The target was a peptidoglycan binding-like domain-containing protein from Streptococcus pneumoniae, possibly a single domain of it: MVDRARMLLVQHFLHAFGILHNAPDGSWGPISINACKFYQAHNNLQQTGLPDEATFVSIVNKSFLAGSR

The starting binder was a nanobody: EVQLVESGGGLVQPGGSLRLSCAASGRTFNLFIVGWFRQAPGKGRELVASILMSASITYYPDSVEGRFTISRDNAKRMVYLQMNSLRAEDTAVYYCAAVDLKNIPNGRTYWGQGTQVTVSS

A model of the two together, with the target as the first chain:
């Protein structure tokens, strides 16, 4: 149910964090699943491998609100 | 360095609409993500919309039910938030923020000063 726009945007964040090494393309294959699980594990999230809302909220907090929380 | 200035806030009745503007100056935004955040009294800042400036790729949290629309005009260095069907719960200070994707998480977040939106009958 996660649309391509969310998939692509999350890939840009994971790439910027150094977790996803492939260029963001909006395709959610094994590399994106593994990168997402890596992020989730390191951020105390359920390791769904999907750019679900909880994962996206965590990414936004880390990207925009770090240091000002 | 980037500077952001919000405008367009105000008082509106429930069911009404407002359009917020975020004017950016300084460096160009090739790989910036811009987000609109809101902060109600006693609450933390909450993302309500984001956009990747280079490709017009947008995102809204699941809690936003299609009432808000973010858009951009790269030539004018503007980002907009169209807010429709406003509710009392939307009352907050609204901030635009920008991050350079090449510099996160260690880079600076640029914040505007905020614009007050009040939804009251």
């Amino acid at each position: 149910m996660v649309d391509r726009a969310r998939m692509l945007l999350v890939q840009h964040f994971l790439h910027a964090f150094g977790i996803l090494h492939n260029a963001p393309d909006g395709s959610w294959g094994p590399i994106s699943i593994n990168a997402c699980k890596f992020y989730q594990a390191h951020n105390n999230l359920q390791q769904t491998g999907l750019p679900d809302e909880a994962t996206f909220v965590s990414i936004v907090n880390k990207s925009f609100l770090a240091g000002s929380r | 360095e980037v500077q952001l200035v919000e405008s367009g806030g105000g008082l509106v009745q429930p069911g009404g609409s407002l359009r917020l503007s975020c004017a950016a100056s300084g460096r160009t935004f090739n790989l910036f993500i811009v987000g609109w955040f809101r902060q109600a009294p006693g609450k933390g800042r909450e993302l309500v919309a984001s956009i990747l400036m280079s490709a017009s790729i947008t995102y809204y949290p699941d809690s936003v039910e299609g009432r808000f629309t973010i858009s951009r005009d790269n030539a004018k260095r503007m980002v907009y938030l169209q807010m429709n069907s406003l509710r009392a719960e939307d009352t907050a200070v609204y901030y635009c923020a920008a991050v350079d994707l090449k510099n996160i998480p260690n880079g600076r977040t640029y914040w505007g000063q905020g614009t007050q939106v009040t939804v009251s009958s």

The site comprised the target's helical residues A5, R6, L8, L9, H12, F13, A16, F17, E53, F56, V57, V60, N61, S63 and F64, and loop residues D3, G18 and L65. Numbering is sequential along each chain, without an antibody scheme. All structures and binding effects described here were computed, and none was measured. Each variant was compared with the parent sequence, the best design up to that point.

## Variant 1

R108Y replaced a charged CDR3 residue with an aromatic one. The starting nanobody could not be placed reliably on the target, so R108 had no known partners. The variant was a poorer predicted binder, and its placement was too uncertain to show why.

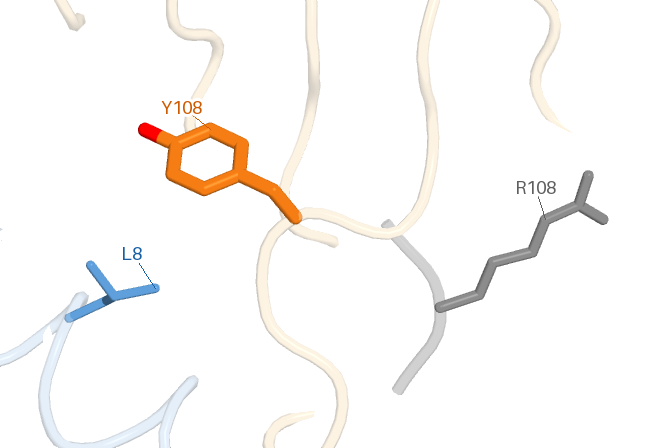
R108Y near target L8, with the old binder laid onto the new pose; close-ups show old side chains in gray, new ones in orange and target residues in blue. Each close-up shows one of several predicted models, with close polar atoms joined by dashes; a bond that most other predictions lack is treated as absent in the text.

## Variant 2

G35W in CDR1 was combined with A97V and P105K in CDR3, all at positions without established contacts. Predicted affinity decreased, and the binding mode stayed unresolved. Tryptophan is hard to fit where glycine stood, but no mutation could be singled out.

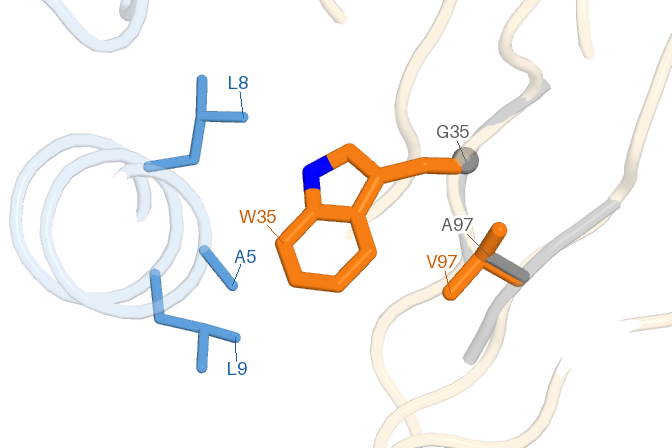
G35W and A97V near target A5, L8 and L9, with the old binder laid onto the new pose.

## Variant 3

D100T, I104V and T109S altered CDR3, whose contacts were still unknown. The set was predicted to be harmless but no real gain, and was not kept. V104 rested against target A16 and F17, while S109 lay against target F64 and hydrogen-bonded to its backbone. T100 found no lasting partner.

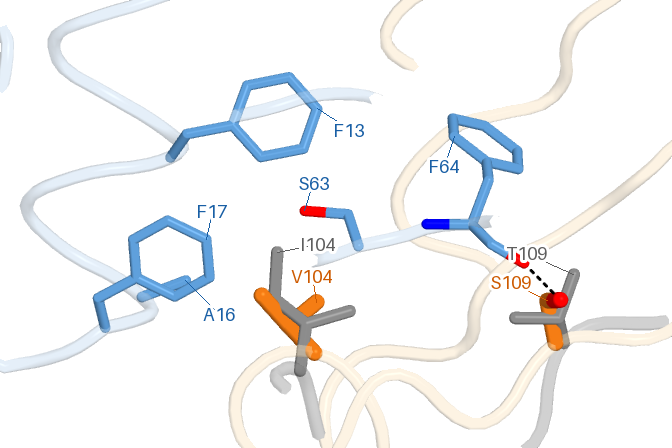
I104V and T109S with target F13, A16, F17, S63 and F64.

## Variant 4

Y59W enlarged an aromatic residue in CDR2, and I104P stiffened CDR3. Neither original residue had a defined partner. The calculation disfavored the pair and yielded no dependable complex to explain the loss.

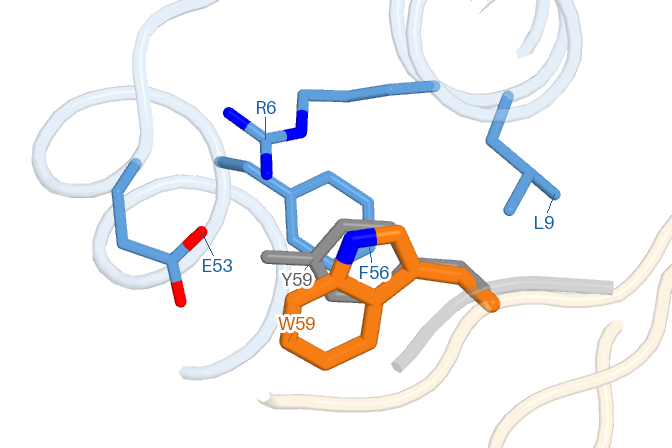
Y59W with target R6, L9, E53 and F56.

## Variant 5

Y59D exchanged the same tyrosine for a short, acidic side chain. It was predicted to boost binding, and the variant became the parent sequence. D59 formed a salt bridge with target R6 and lay against both R6 and F56. Pairing with the arginine probably anchored CDR2, as neither tyrosine nor tryptophan could, and outweighed the like charge of nearby target D3.

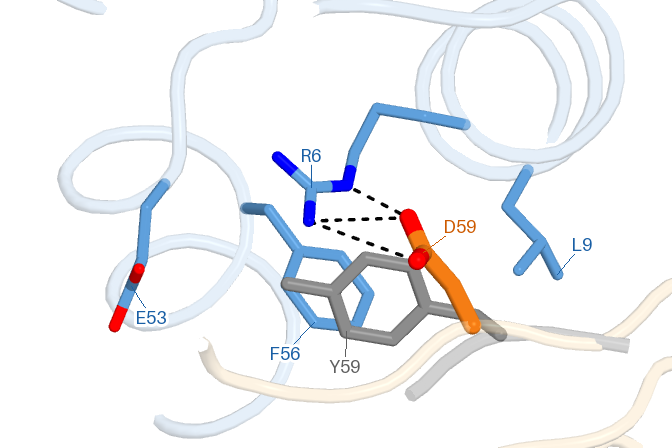
Y59D with target R6, L9, E53 and F56.

## Variant 6

I33A, A55Q and I104T changed all three CDRs. I33 had contacted target F13 and F64, A55 had no persistent partner, and I104 had touched target F13, A16, F17 and S63. Predicted affinity increased greatly, and all three were carried forward.

A33 kept contact with target F64, T104 stayed against target A16 and F17, and Q55 hydrogen-bonded to target H12. Binder F32 now met target H12, F13 and A16, while binder L101 left H12. Trimming the isoleucines may have let F32 settle onto the helix, although the contributions could not be separated.

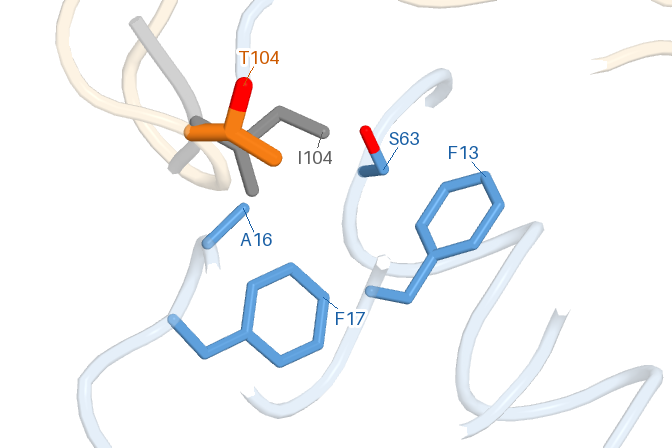
I104T with target F13, A16, F17 and S63.

## Variant 7

D59Y and T104I restored two starting residues, alongside P105G. D59 had paired with target R6 and touched F56, T104 had met target A16 and F17, and P105 had rested on target F17 and K62. The result was a far poorer predicted binder, with no reliable placement. Losing the salt bridge was a plausible cause given variant 5, though the CDR3 mutations may have contributed.

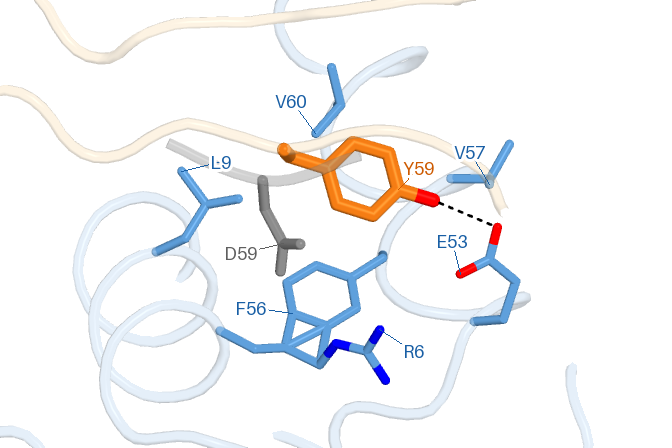
D59Y with target R6, L9, E53, F56, V57 and V60.

## Variant 8

P105R and N106I changed neighbors in CDR3. P105 had touched target F17 and K62, whereas N106 had no consistent contact. The calculation favored the pair, which entered the parent sequence.

R105 lay against target G18. I106 covered target A16, F17 and S63 and made a backbone-to-backbone hydrogen bond with A16. Binder I57 lost contact with target L9, and binder W111 lost its hydrogen bond to target S68. Isoleucine plausibly suited this largely nonpolar patch better than asparagine, but neither mutation was tested alone.

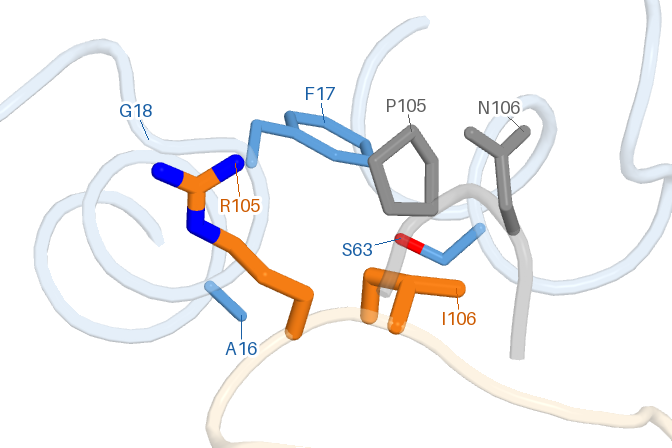
P105R and N106I near target A16, F17, G18 and S63, with the old binder laid onto the new pose.

## Variant 9

A98L, R105Y and T109D all lay in CDR3. A98 had grazed target F64, R105 had touched target G18, and T109 had rested on F64 while hydrogen-bonding to its backbone. Together they were predicted to diminish binding sharply, and no clear binding mode remained. Added bulk or charge beside target F64 may have been responsible, as may the loss of the arginine.

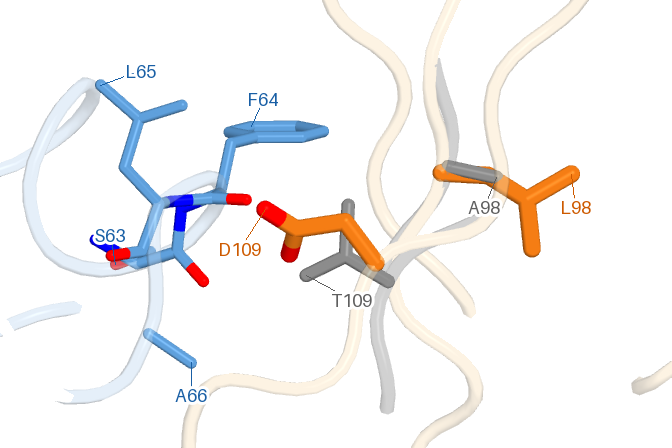
T109D and A98L near target S63, F64, L65 and A66, with the variant laid onto the earlier design's pose.

## Variant 10

S50L enlarged a CDR2 residue that had only brushed target L9, F56 and V60. The mutation was predicted to be harmful. L50 reached target L9, F13, F56 and F64, and binder I57 regained L9. However, binder L52 lost target L9 and F13, and binder R105 lost target G18. The leucine apparently displaced existing contacts, so a hydrophobic surface did not automatically reward a larger hydrophobic residue.

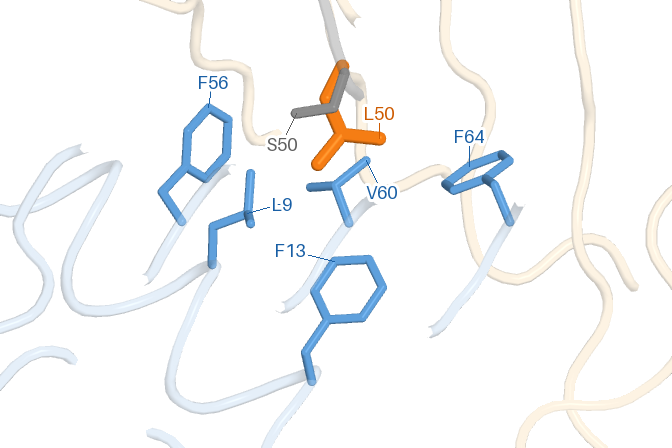
S50L with target L9, F13, F56, V60 and F64.

## Variant 11

I57L in CDR2 accompanied V99T and I106G in CDR3. I57 had touched target A5 and L8, V99 had met target F64, and I106 had engaged target A16, F17 and S63. Predicted affinity decreased.

L57 retained only target L8, T99 still met target F64, and G106 held no stable contact. Binder R105 left target G18, although binder W111 recovered its hydrogen bond to target S68. The flexible glycine may have released this stretch of CDR3, but the other mutations could have shared the cost.

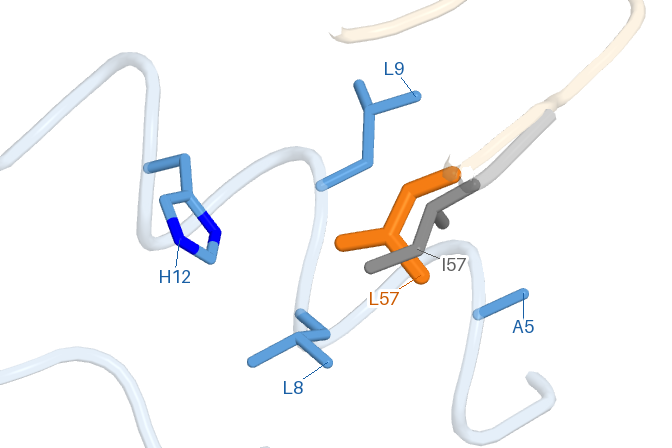
I57L with target A5, L8, L9 and H12.

## Variant 12

R105D reversed the charge of the binder residue beside target G18. It was predicted to be very harmful, and the nanobody could no longer be placed with confidence. The arginine had formed no salt bridge, and proline had been tolerated earlier, so positive charge was not evidently required. A short carboxylate may instead have been ill suited to the end of the target helix, where backbone carbonyls tend to repel it.

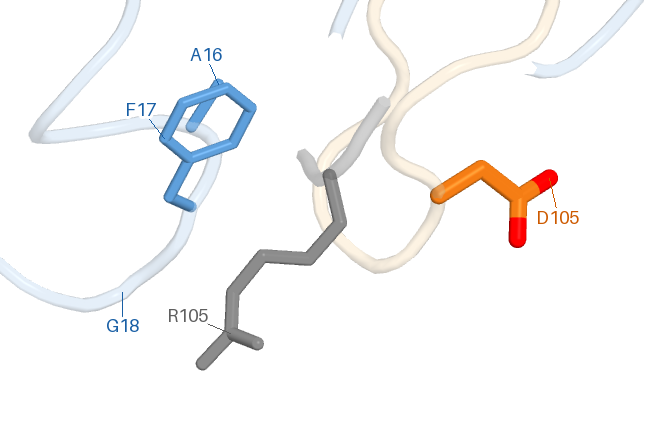
R105D with target A16, F17 and G18.

## Variant 13

R108Y was tried again, now in the current parent sequence, where R108 had no sustained contact with the target. The calculation strongly disfavored it, and the binding mode became uncertain. Contacts did not explain this, but together with variant 1 it suggested an indirect role, perhaps in shaping CDR3.

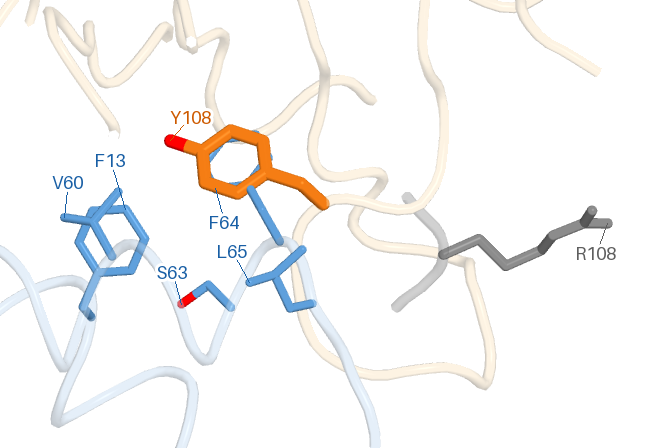
R108Y near target F13, V60, S63, F64 and L65, with the variant laid onto the earlier design's pose.

## Variant 14

F32V and A33M in CDR1 were joined by Q55S in CDR2. F32 had covered target H12, F13 and A16, A33 had touched target F13 and F64, and Q55 had hydrogen-bonded to target H12. Predicted affinity decreased steeply, leaving no trustworthy complex. Losing the ring, crowding position 33 and shortening the hydrogen-bonding side chain could each have undone the fit reached in variant 6.

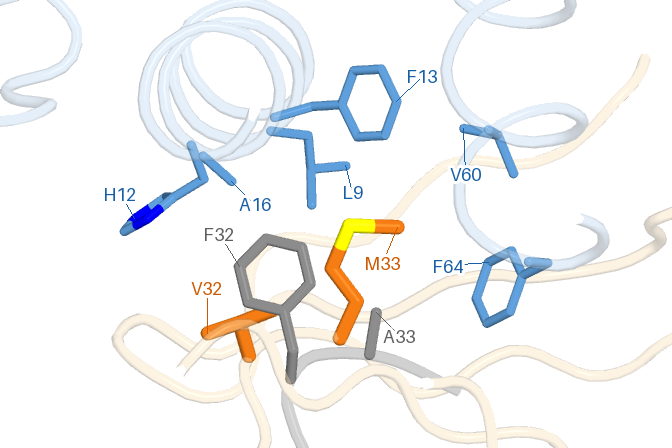
A33M and F32V with target L9, H12, F13, A16, V60 and F64.

## Variant 15

R108Y was paired with T109S. R108 had no regular partner, while T109 had contacted target F64 and its backbone. This was a much poorer predicted binder, without a settled position on the target. Serine had made the same contacts as threonine in variant 3, so R108Y, damaging alone, was the likelier cause.

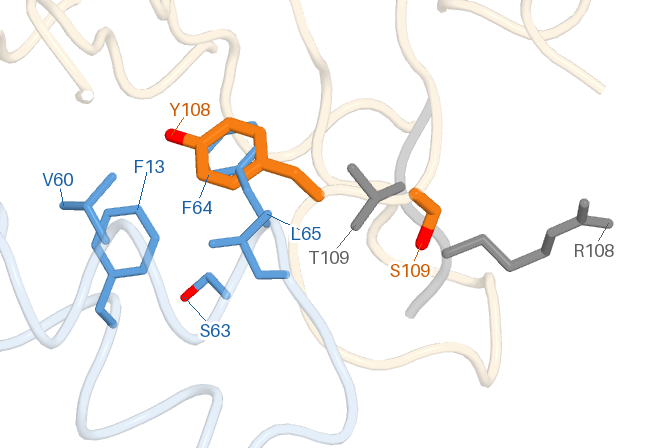
T109S and R108Y near target F13, V60, S63, F64 and L65, with the variant laid onto the earlier design's pose.

## Variant 16

N103G and R108Y replaced two CDR3 residues that made no lasting target contact. They were predicted to diminish binding greatly, and the complex was again unresolved. Any flexibility added by glycine evidently failed to offset the tyrosine.

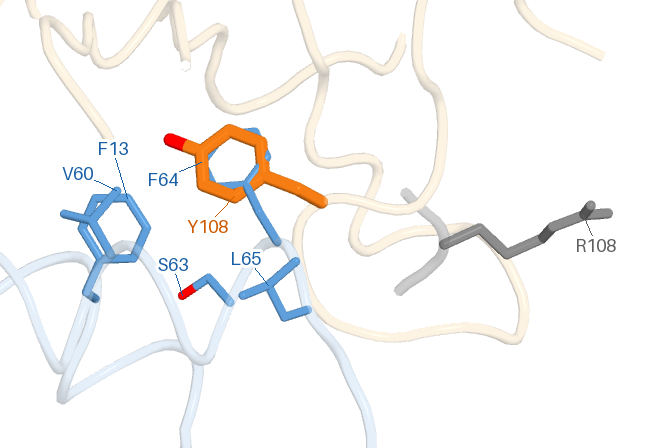
R108Y near target F13, V60, S63, F64 and L65, with the variant laid onto the earlier design's pose.

## The final design

The best design was variant 8, carrying I33A, A55Q, Y59D, I104T, P105R and N106I: EVQLVESGGGLVQPGGSLRLSCAASGRTFNLFAVGWFRQAPGKGRELVASILMSQSITDYPDSVEGRFTISRDNAKRMVYLQMNSLRAEDTAVYYCAAVDLKNTRIGRTYWGQGTQVTVSS

It was a far better predicted binder than the starting nanobody, and its interface was modelled with confidence.

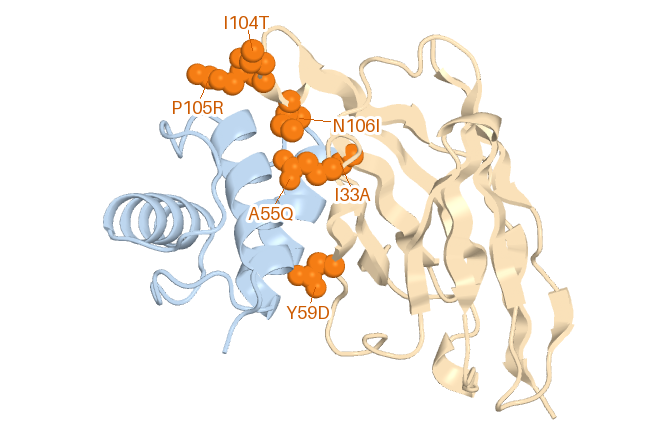
The final complex, with the target in pale blue, the binder in pale orange and side chains that differ from the start as orange spheres.

The predictions favored a close-fitting hydrophobic interface with polar anchors at its edges. Target F64 was surrounded by binder A33, F37, A97, V99, T109 and W111. Binder F32 and L52 covered the helix around target H12 and F13, binder I57 met target A5 and L8, and binder L47 met target F56 and V60. The clearest single gain was aspartate at binder position 59, opposite target R6. Support came only from combined mutations for an aromatic residue at binder position 32, a small one at 33, a glutamine at 55 reaching target H12, and a branched hydrophobic residue at 106 against target A16 and F17.

The calculations also favored keeping binder position 50 small and retaining the arginines at 105 and 108. They argued against leucine at 50, aspartate at 105, aromatic residues at 59, and tyrosine at 108, even though the arginine there had no steady hold on the target.